Client: The target is a VOC domain-containing protein from Thermanaerothrix.

Target sequence: MTPGFLGYRWLRRLLGNSANPTRGQLRQICLRVENLPLQRALFHEALGLPLLPPLKEKQVTFCLGDNLYLTLQEASLSEPNPSFPEIELTFEVTDLARVQSHLRLNGYNLERDAGGDLWYHPRSRIGVRLKPGSIPPASEGEGP

Starting nanobody, numbered sequentially along the chain: EVQLVESGGGLVQAGGSLRLSCVASGITISNNYMAWYRQPPGNERDWVATIYRGSTTYADSVKGRFTVSRDNAKNTLYLQMNSLEPEDTATYYCWDATTNIWGQGTLVTVSS

Predicted starting complex, target first:
Amino acid sequence: MTPGFLGYRWLRRLLGNSANPTRGQLRQICLRVENLPLQRALFHEALGLPLLPPLKEKQVTFCLGDNLYLTLQEASLSEPNPSFPEIELTFEVTDLARVQSHLRLNGYNLERDAGGDLWYHPRSRIGVRLKPGSIPPASEGEGP
Amino acid sequence: EVQLVESGGGLVQAGGSLRLSCVASGITISNNYMAWYRQPPGNERDWVATIYRGSTTYADSVKGRFTVSRDNAKNTLYLQMNSLEPEDTATYYCWDATTNIWGQGTLVTVSS
Repeated sequence: MTPGFLGYRWLRRLLGNSANPTRGQLRQICLRVENLPLQRALFHEALGLPLLPPLKEKQVTFCLGDNLYLTLQEASLSEPNPSFPEIELTFEVTDLARVQSHLRLNGYNLERDAGGDLWYHPRSRIGVRLKPGSIPPASEGEGP
Repeated sequence: EVQLVESGGGLVQAGGSLRLSCVASGITISNNYMAWYRQPPGNERDWVATIYRGSTTYADSVKGRFTVSRDNAKNTLYLQMNSLEPEDTATYYCWDATTNIWGQGTLVTVSS
């Protein structure tokens, strides 16, 4: 008789198996690249991903499916600011305050920039942006 | 099957207005990155307007005259076109980035 099943139901609850499966949804990946034409050719020409309008000089965006987007931003990676993340991930989360508290406990700092709030860790090349989950409004894009 | 179907095109005099509709079936378009394009006779397809969630952007040639909107309950994308000019004559297409699917187009003819 194996005692290995004594805590299985408790372990499942601890690990959140019965918790909200949509706690964090990846919505956007932003990569900083030095050779935008090269990377554009990979994703658009070789992989067949359509370019999303409007077209911009130093930025391109692709749809990866399921409301997930890849943005390539042209940048010089030889700049002297090594704490600037090369990769930014944007998540839609159901409990923003809980996620923010967890990031603070794990040594992430909050910076504000032109794109809003950016969470980063000095020992990480990955920045994180958080947006609250929302129900889409009945109408969008109406003018004034 | 996934389809986008445009309607509302037709003949209109310069200065007039039209509202185009793009009805989606087989997918839910709420929150999707979607756009209107147009193809003038004998020319390539040009971008007109984009909507993503609540954010909209427009080509310079249509700013202030065209408005893109979306009714998520009806699963429908709209293009309100005001102050139409003969240069707006084109077949108008809606496009969904998630599926990379185009509608069949609806012809708009603006007479002077």

Consultant: All structures and binding effects discussed here are computed predictions, and none is a laboratory measurement.

Client: What does Y33R do in the binder's CDR1?

Consultant: Predicted affinity is lower. Tyr33 rests against the target's Leu52, Pro53 and Tyr69 and hydrogen-bonds to the Pro53 backbone. Arginine yields no reliable pose, perhaps because a flexible, charged chain suits this largely nonpolar patch poorly.

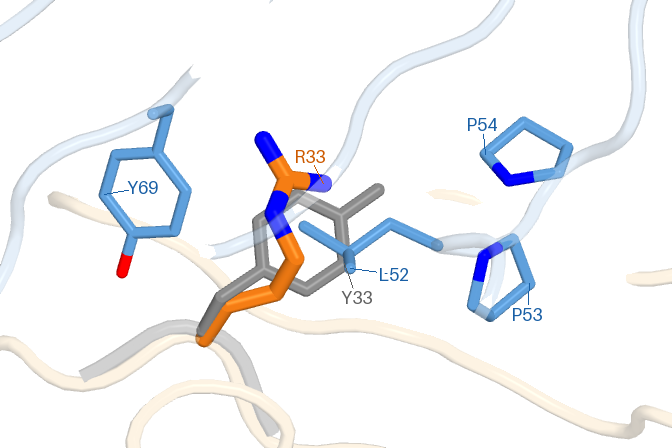
Y33R overlaid on the parent pose near target Leu52, Pro53 and Tyr69, with the old side chain gray, the new one orange and target residues blue. Each close-up shows one of several predicted models, with close polar atoms joined by dashes; the discussion ignores those that don't recur across predictions.

Client: And a small residue there, Y33S?

Consultant: It is predicted to bind worse, again with an uncertain placement. Serine keeps a hydroxyl, but probably can neither reach as far as tyrosine's nor replace the ring's packing.

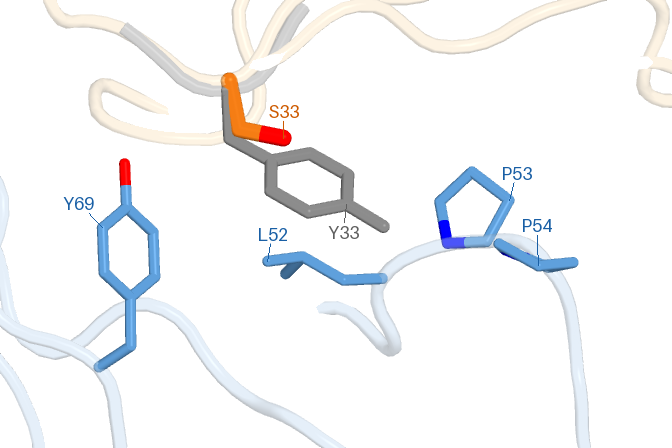
Y33S overlaid on the parent pose beside target Leu52, Pro53 and Tyr69.

Client: The next trial combines T50R/Y58H/A97V.

Consultant: This is expected to be a weaker binder. In CDR2, Thr50 grazes the target's Pro53 and Pro54, while Tyr58 has no consistent contact. Ala97 in CDR3 sits against target Leu52 and Cys63. Without a dependable pose for the variant, I cannot single out one edit.

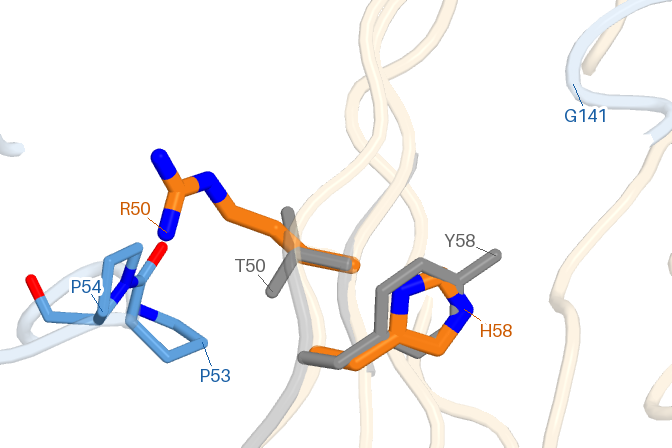
T50R and Y58H overlaid on the parent pose, with target Pro53, Pro54 and Gly141.

Client: What about N32F in CDR1?

Consultant: It is predicted to destabilize the complex. Asn32 hydrogen-bonds to the target's Asn67, which a phenylalanine side chain cannot do. The binding mode becomes uncertain, so the ring's bulk could also be responsible.

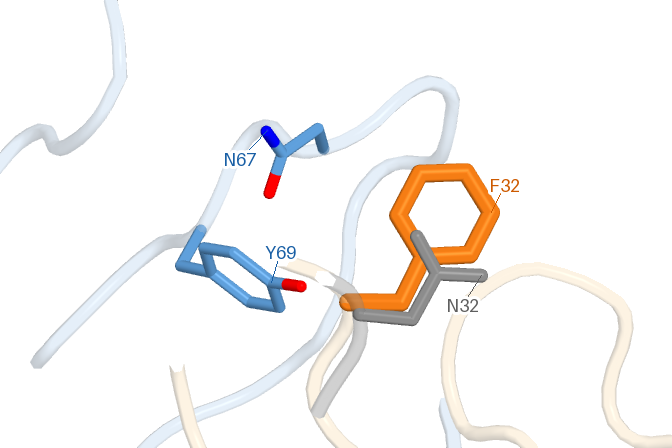
N32F near target Asn67 and Tyr69.

Client: How does Y33H fare?

Consultant: It is inferior by the score, and no trustworthy pose emerges. Histidine is aromatic but shorter and more polar, so it may be unable to both cover the target's Leu52 and Tyr69 and reach the Pro53 backbone.

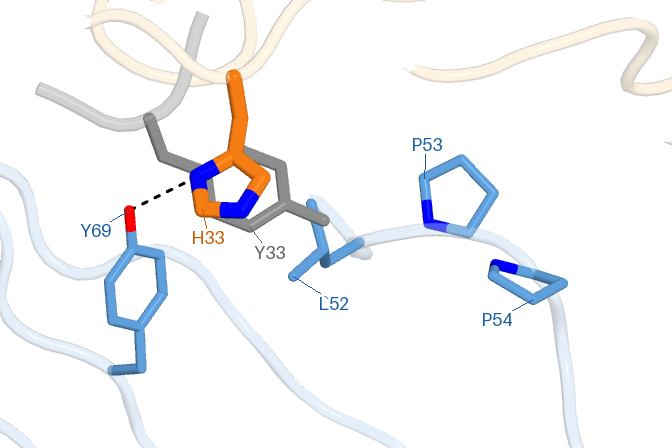
Y33H beside target Leu52, Pro53 and Tyr69.

Client: And T56Q in CDR2?

Consultant: Predicted affinity is about the same. Thr56 touches the target's Gly141, whereas glutamine finds no lasting partner, and the bond from binder Asn32 to target Asn67 also disappears. Neither contact seems decisive here. The parent sequence stays as it is.

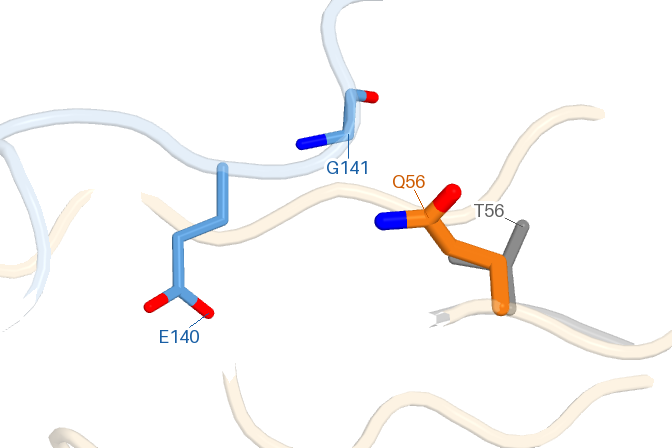
T56Q near target Glu140 and Gly141.

Client: What happens with Y33D/T50R/T98Y?

Consultant: The combination is predicted to bind worse and cannot be placed with confidence. It removes the Tyr33 ring, puts a charge where Thr50 skirts the target's prolines, and enlarges CDR3's Thr98, which lies against target Gly65. Any of these could contribute.

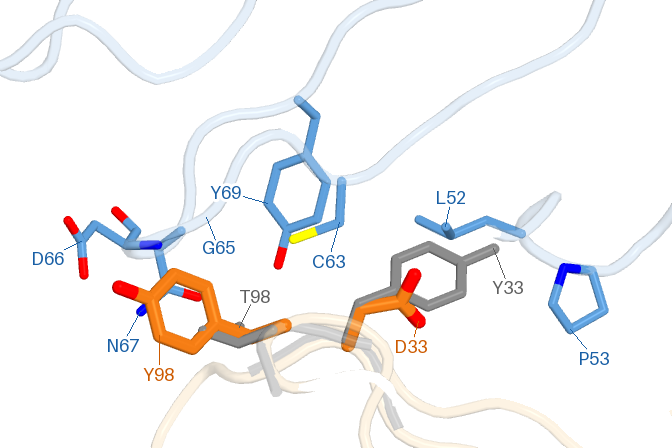
Y33D and T98Y overlaid on the parent pose, with target Leu52, Pro53, Gly65 and Tyr69.

Client: What about T50I alone?

Consultant: Predicted affinity is lower. Isoleucine might seem suited to the target's Pro53 and Pro54, which Thr50 only brushes, but it gives no reliable pose. The contacts leave this unexplained.

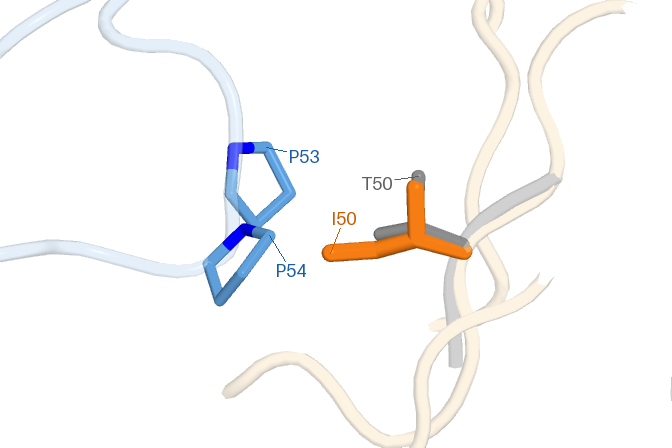
T50I overlaid on the parent pose beside target Pro53 and Pro54.

Client: Next is R53F, in CDR2.

Consultant: This is expected to be a stronger binder. Arg53 forms a salt bridge with the target's Glu92, but also sits close to the like-charged Arg27. Phenylalanine packs against both and against Lys131, plausibly using their hydrocarbon stems while avoiding the repulsion.

The pose shifts too. The binder's Ser30 and Asn31 gain hydrogen bonds to target Ser134 and Glu92 respectively, and Tyr33 reaches target Thr61, while Trp95 and Asn100 leave target Pro50. R53F enters the parent sequence.

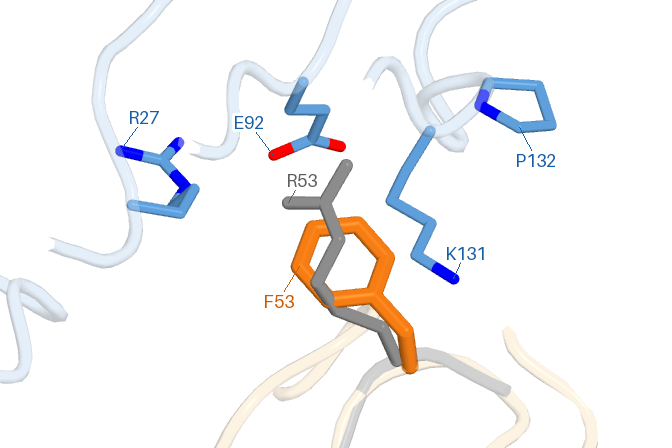
R53F, with the old binder overlaid on the new pose, near target Arg27, Glu92 and Lys131.

Client: And its neighbor, Y52F?

Consultant: It is predicted to stabilize the complex. In the shifted pose, Tyr52 hydrogen-bonds to the backbone of target Arg27 and leans on Gln28 and Tyr69. Phenylalanine gives up that bond but packs against all three, while binder Ala97 loses touch with target Leu52. Perhaps the hydroxyl's bond does not repay the cost of shedding water. This edit is kept.

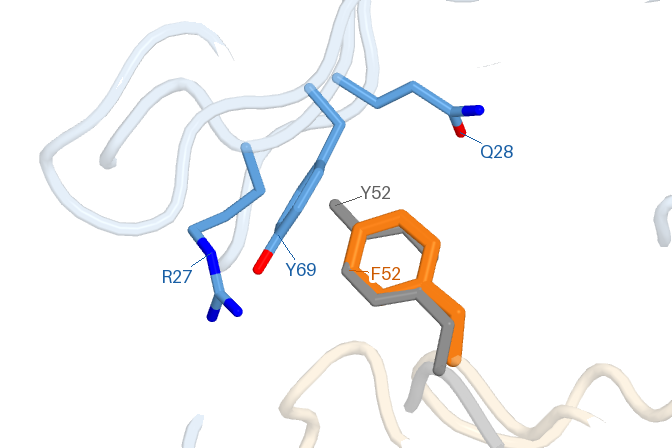
Y52F among target Arg27, Gln28 and Tyr69.

Client: What does T50V do?

Consultant: Predicted affinity is higher, and the edit is carried forward. Valine swaps threonine's hydroxyl for a methyl, turning a glancing contact with target Pro53 and Pro54 into real packing. Binder Tyr33 also regains packing on Pro53. A nonpolar group of threonine's size seems to fit. Isoleucine may be too large, though its trial uses a different parent sequence.

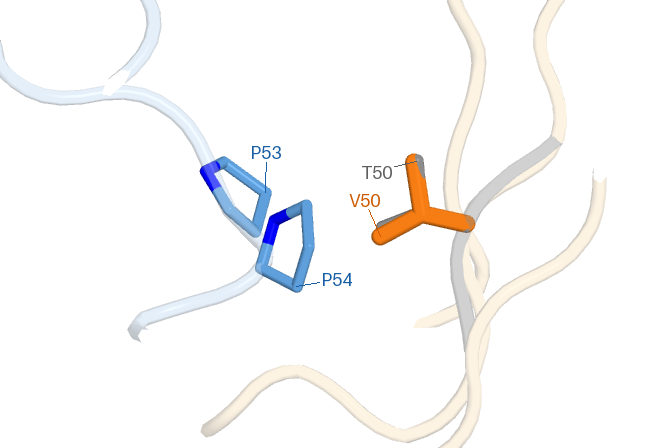
T50V beside target Pro53 and Pro54.

Client: How about N32R?

Consultant: It is predicted to bind about as well, so Asn32 stays. Arginine only grazes the target's Asn67, and binder Phe52 loses contact with target Arg27. The hydrogen bond to Asn67 again looks dispensable, so its loss alone probably does not explain N32F.

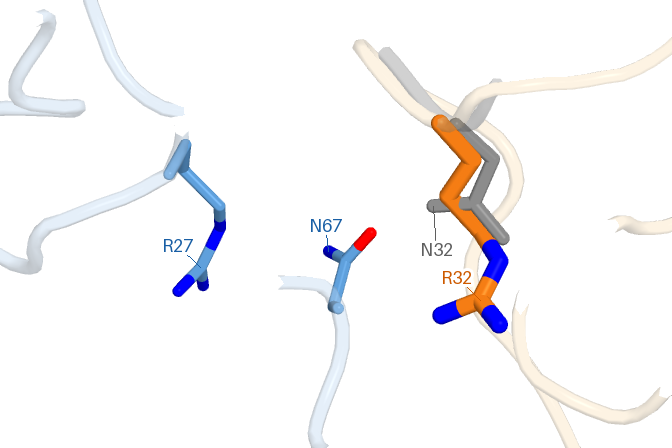
N32R near target Arg27 and Asn67.

Client: And Y33L?

Consultant: It is expected to be a weaker binder. Leucine still packs on target Leu52, Thr61 and Tyr69, with a backbone hydrogen bond to Tyr69, but loses both the packing and the hydrogen bond at Pro53. Nearby, binder Asn32 switches from target Asn67 to Arg27, and both CDR2 phenylalanines lose a contact, although Ala97 recovers target Leu52. Nonpolar character alone apparently cannot replace tyrosine.

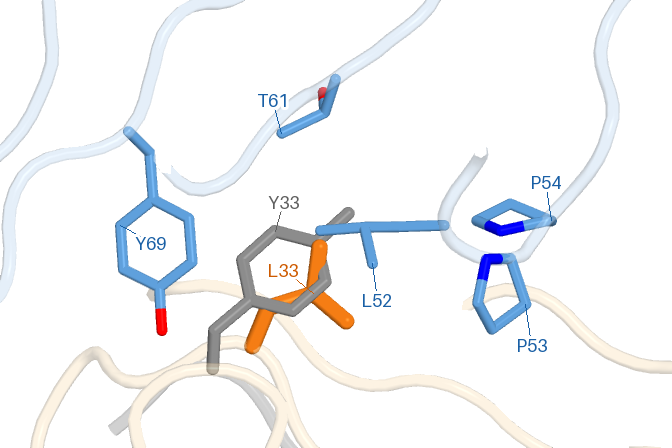
Y33L among target Leu52, Pro53, Thr61 and Tyr69.

Client: What about Y33T?

Consultant: Predicted affinity is far lower, with no dependable pose. Threonine is probably too short to span the target's Leu52, Pro53, Thr61 and Tyr69 as tyrosine does.

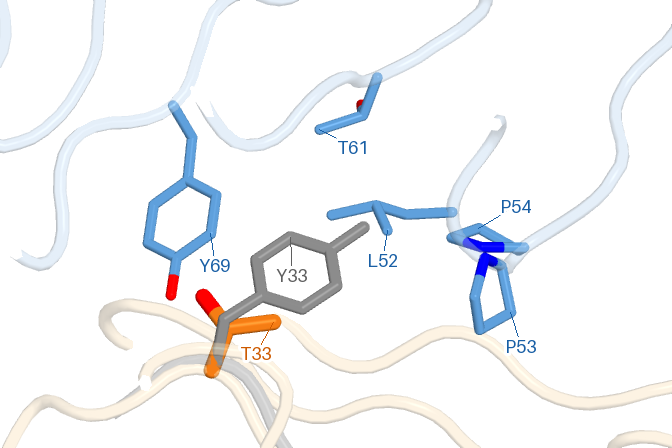
Y33T overlaid on the parent pose, with target Leu52, Pro53, Thr61 and Tyr69.

Client: The next trial is T28I/A97S/T98D.

Consultant: It is superior by the score and becomes the parent sequence. In CDR1, neither Thr28 nor Ile28 has a steady target contact. In CDR3, Ser97 hydrogen-bonds to target Tyr69, where alanine only packs. Thr98 hydrogen-bonds to target Asn67 and Tyr69, whereas Asp98 bonds to the backbone of Asp66 and Asn67 and still rests against Asn67. Binder Phe52 loses its contact with target Arg27. A carboxylate suits a loop's backbone NH groups, but this trial cannot separate the three edits.

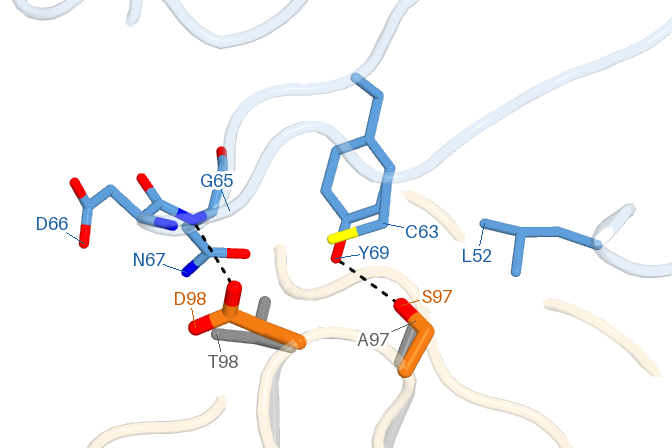
T98D and A97S near target Asp66, Asn67 and Tyr69.

Client: What happens with N32Y/T57L/S97W?

Consultant: It is predicted to bind far worse, and its placement is uncertain. The binder's Asn32 and Ser97 hydrogen-bond to target Asn67 and Tyr69 respectively, and Thr57 in CDR2 touches target Pro54. All three replacements are bulkier, so crowding is plausible, but I cannot say where.

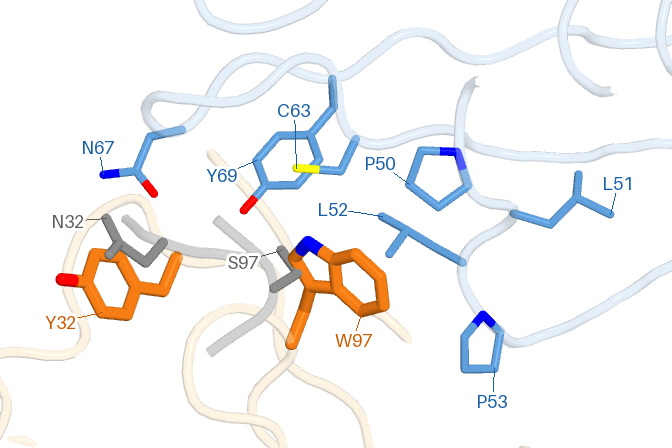
S97W and N32Y, with target Leu52, Cys63, Asn67 and Tyr69.

Client: And the reversion S97A?

Consultant: Predicted affinity is essentially unchanged, so Ser97 stays. Alanine packs on target Tyr69 instead of hydrogen-bonding to it. Binder Phe52 regains target Arg27, and the Asp98 backbone bonds to Tyr69. The earlier gain therefore probably owes little to serine. Asp98 is a likelier source than Ile28, though neither is tested alone.

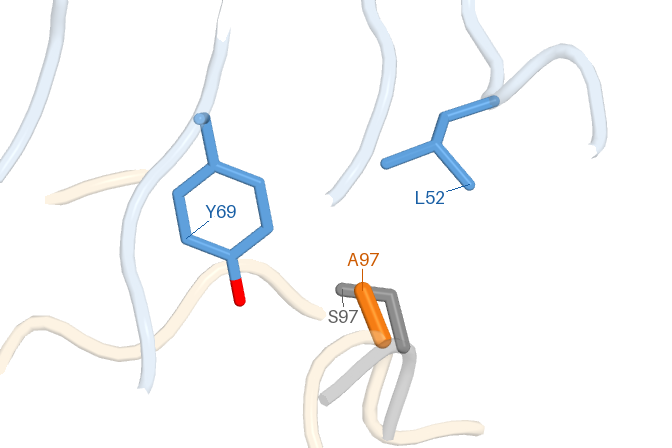
S97A beside target Leu52 and Tyr69.

Client: Which design is best overall?

Consultant: The one carrying T28I/T50V/Y52F/R53F/A97S/T98D. It is predicted to bind far better than the starting design, with a confidently modelled interface.

Final sequence: EVQLVESGGGLVQAGGSLRLSCVASGIIISNNYMAWYRQPPGNERDWVAVIFFGSTTYADSVKGRFTVSRDNAKNTLYLQMNSLEPEDTATYYCWDSDTNIWGQGTLVTVSS

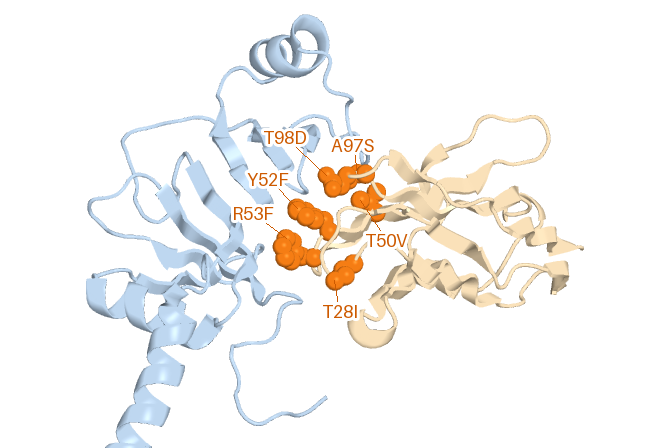
The final complex, with the target pale blue, the binder pale orange and side chains that differ from the start as orange spheres.

Client: What does this target want from a binder?

Consultant: The predictions favor tyrosine at binder position 33, covering target Leu52, Thr61 and Tyr69 and bonding to the Pro53 backbone. Every replacement tried is predicted to bind worse. They favor a compact, nonpolar Val50 against target Pro53 and Pro54, a stretch also covered by framework Tyr37 and Trp47 and by Trp95 in CDR3, all untested. Phenylalanine suits both binder position 52, against target Gln28 and Tyr69, and position 53, against Arg27, Glu92 and Lys131.

Around this core, binder Ser30, Asn31 and Asn32 supply hydrogen bonds. Position 97 accepts serine or alanine, and Asp98 appears to suit the backbone of the target's Asp66–Asn67 loop.

The predictions argue against arginine at binder position 53, beside the target's Arg27. More tentatively, they discourage aromatic rings at binder position 32 and larger side chains at 50 and 97, where much of the evidence comes from combined edits.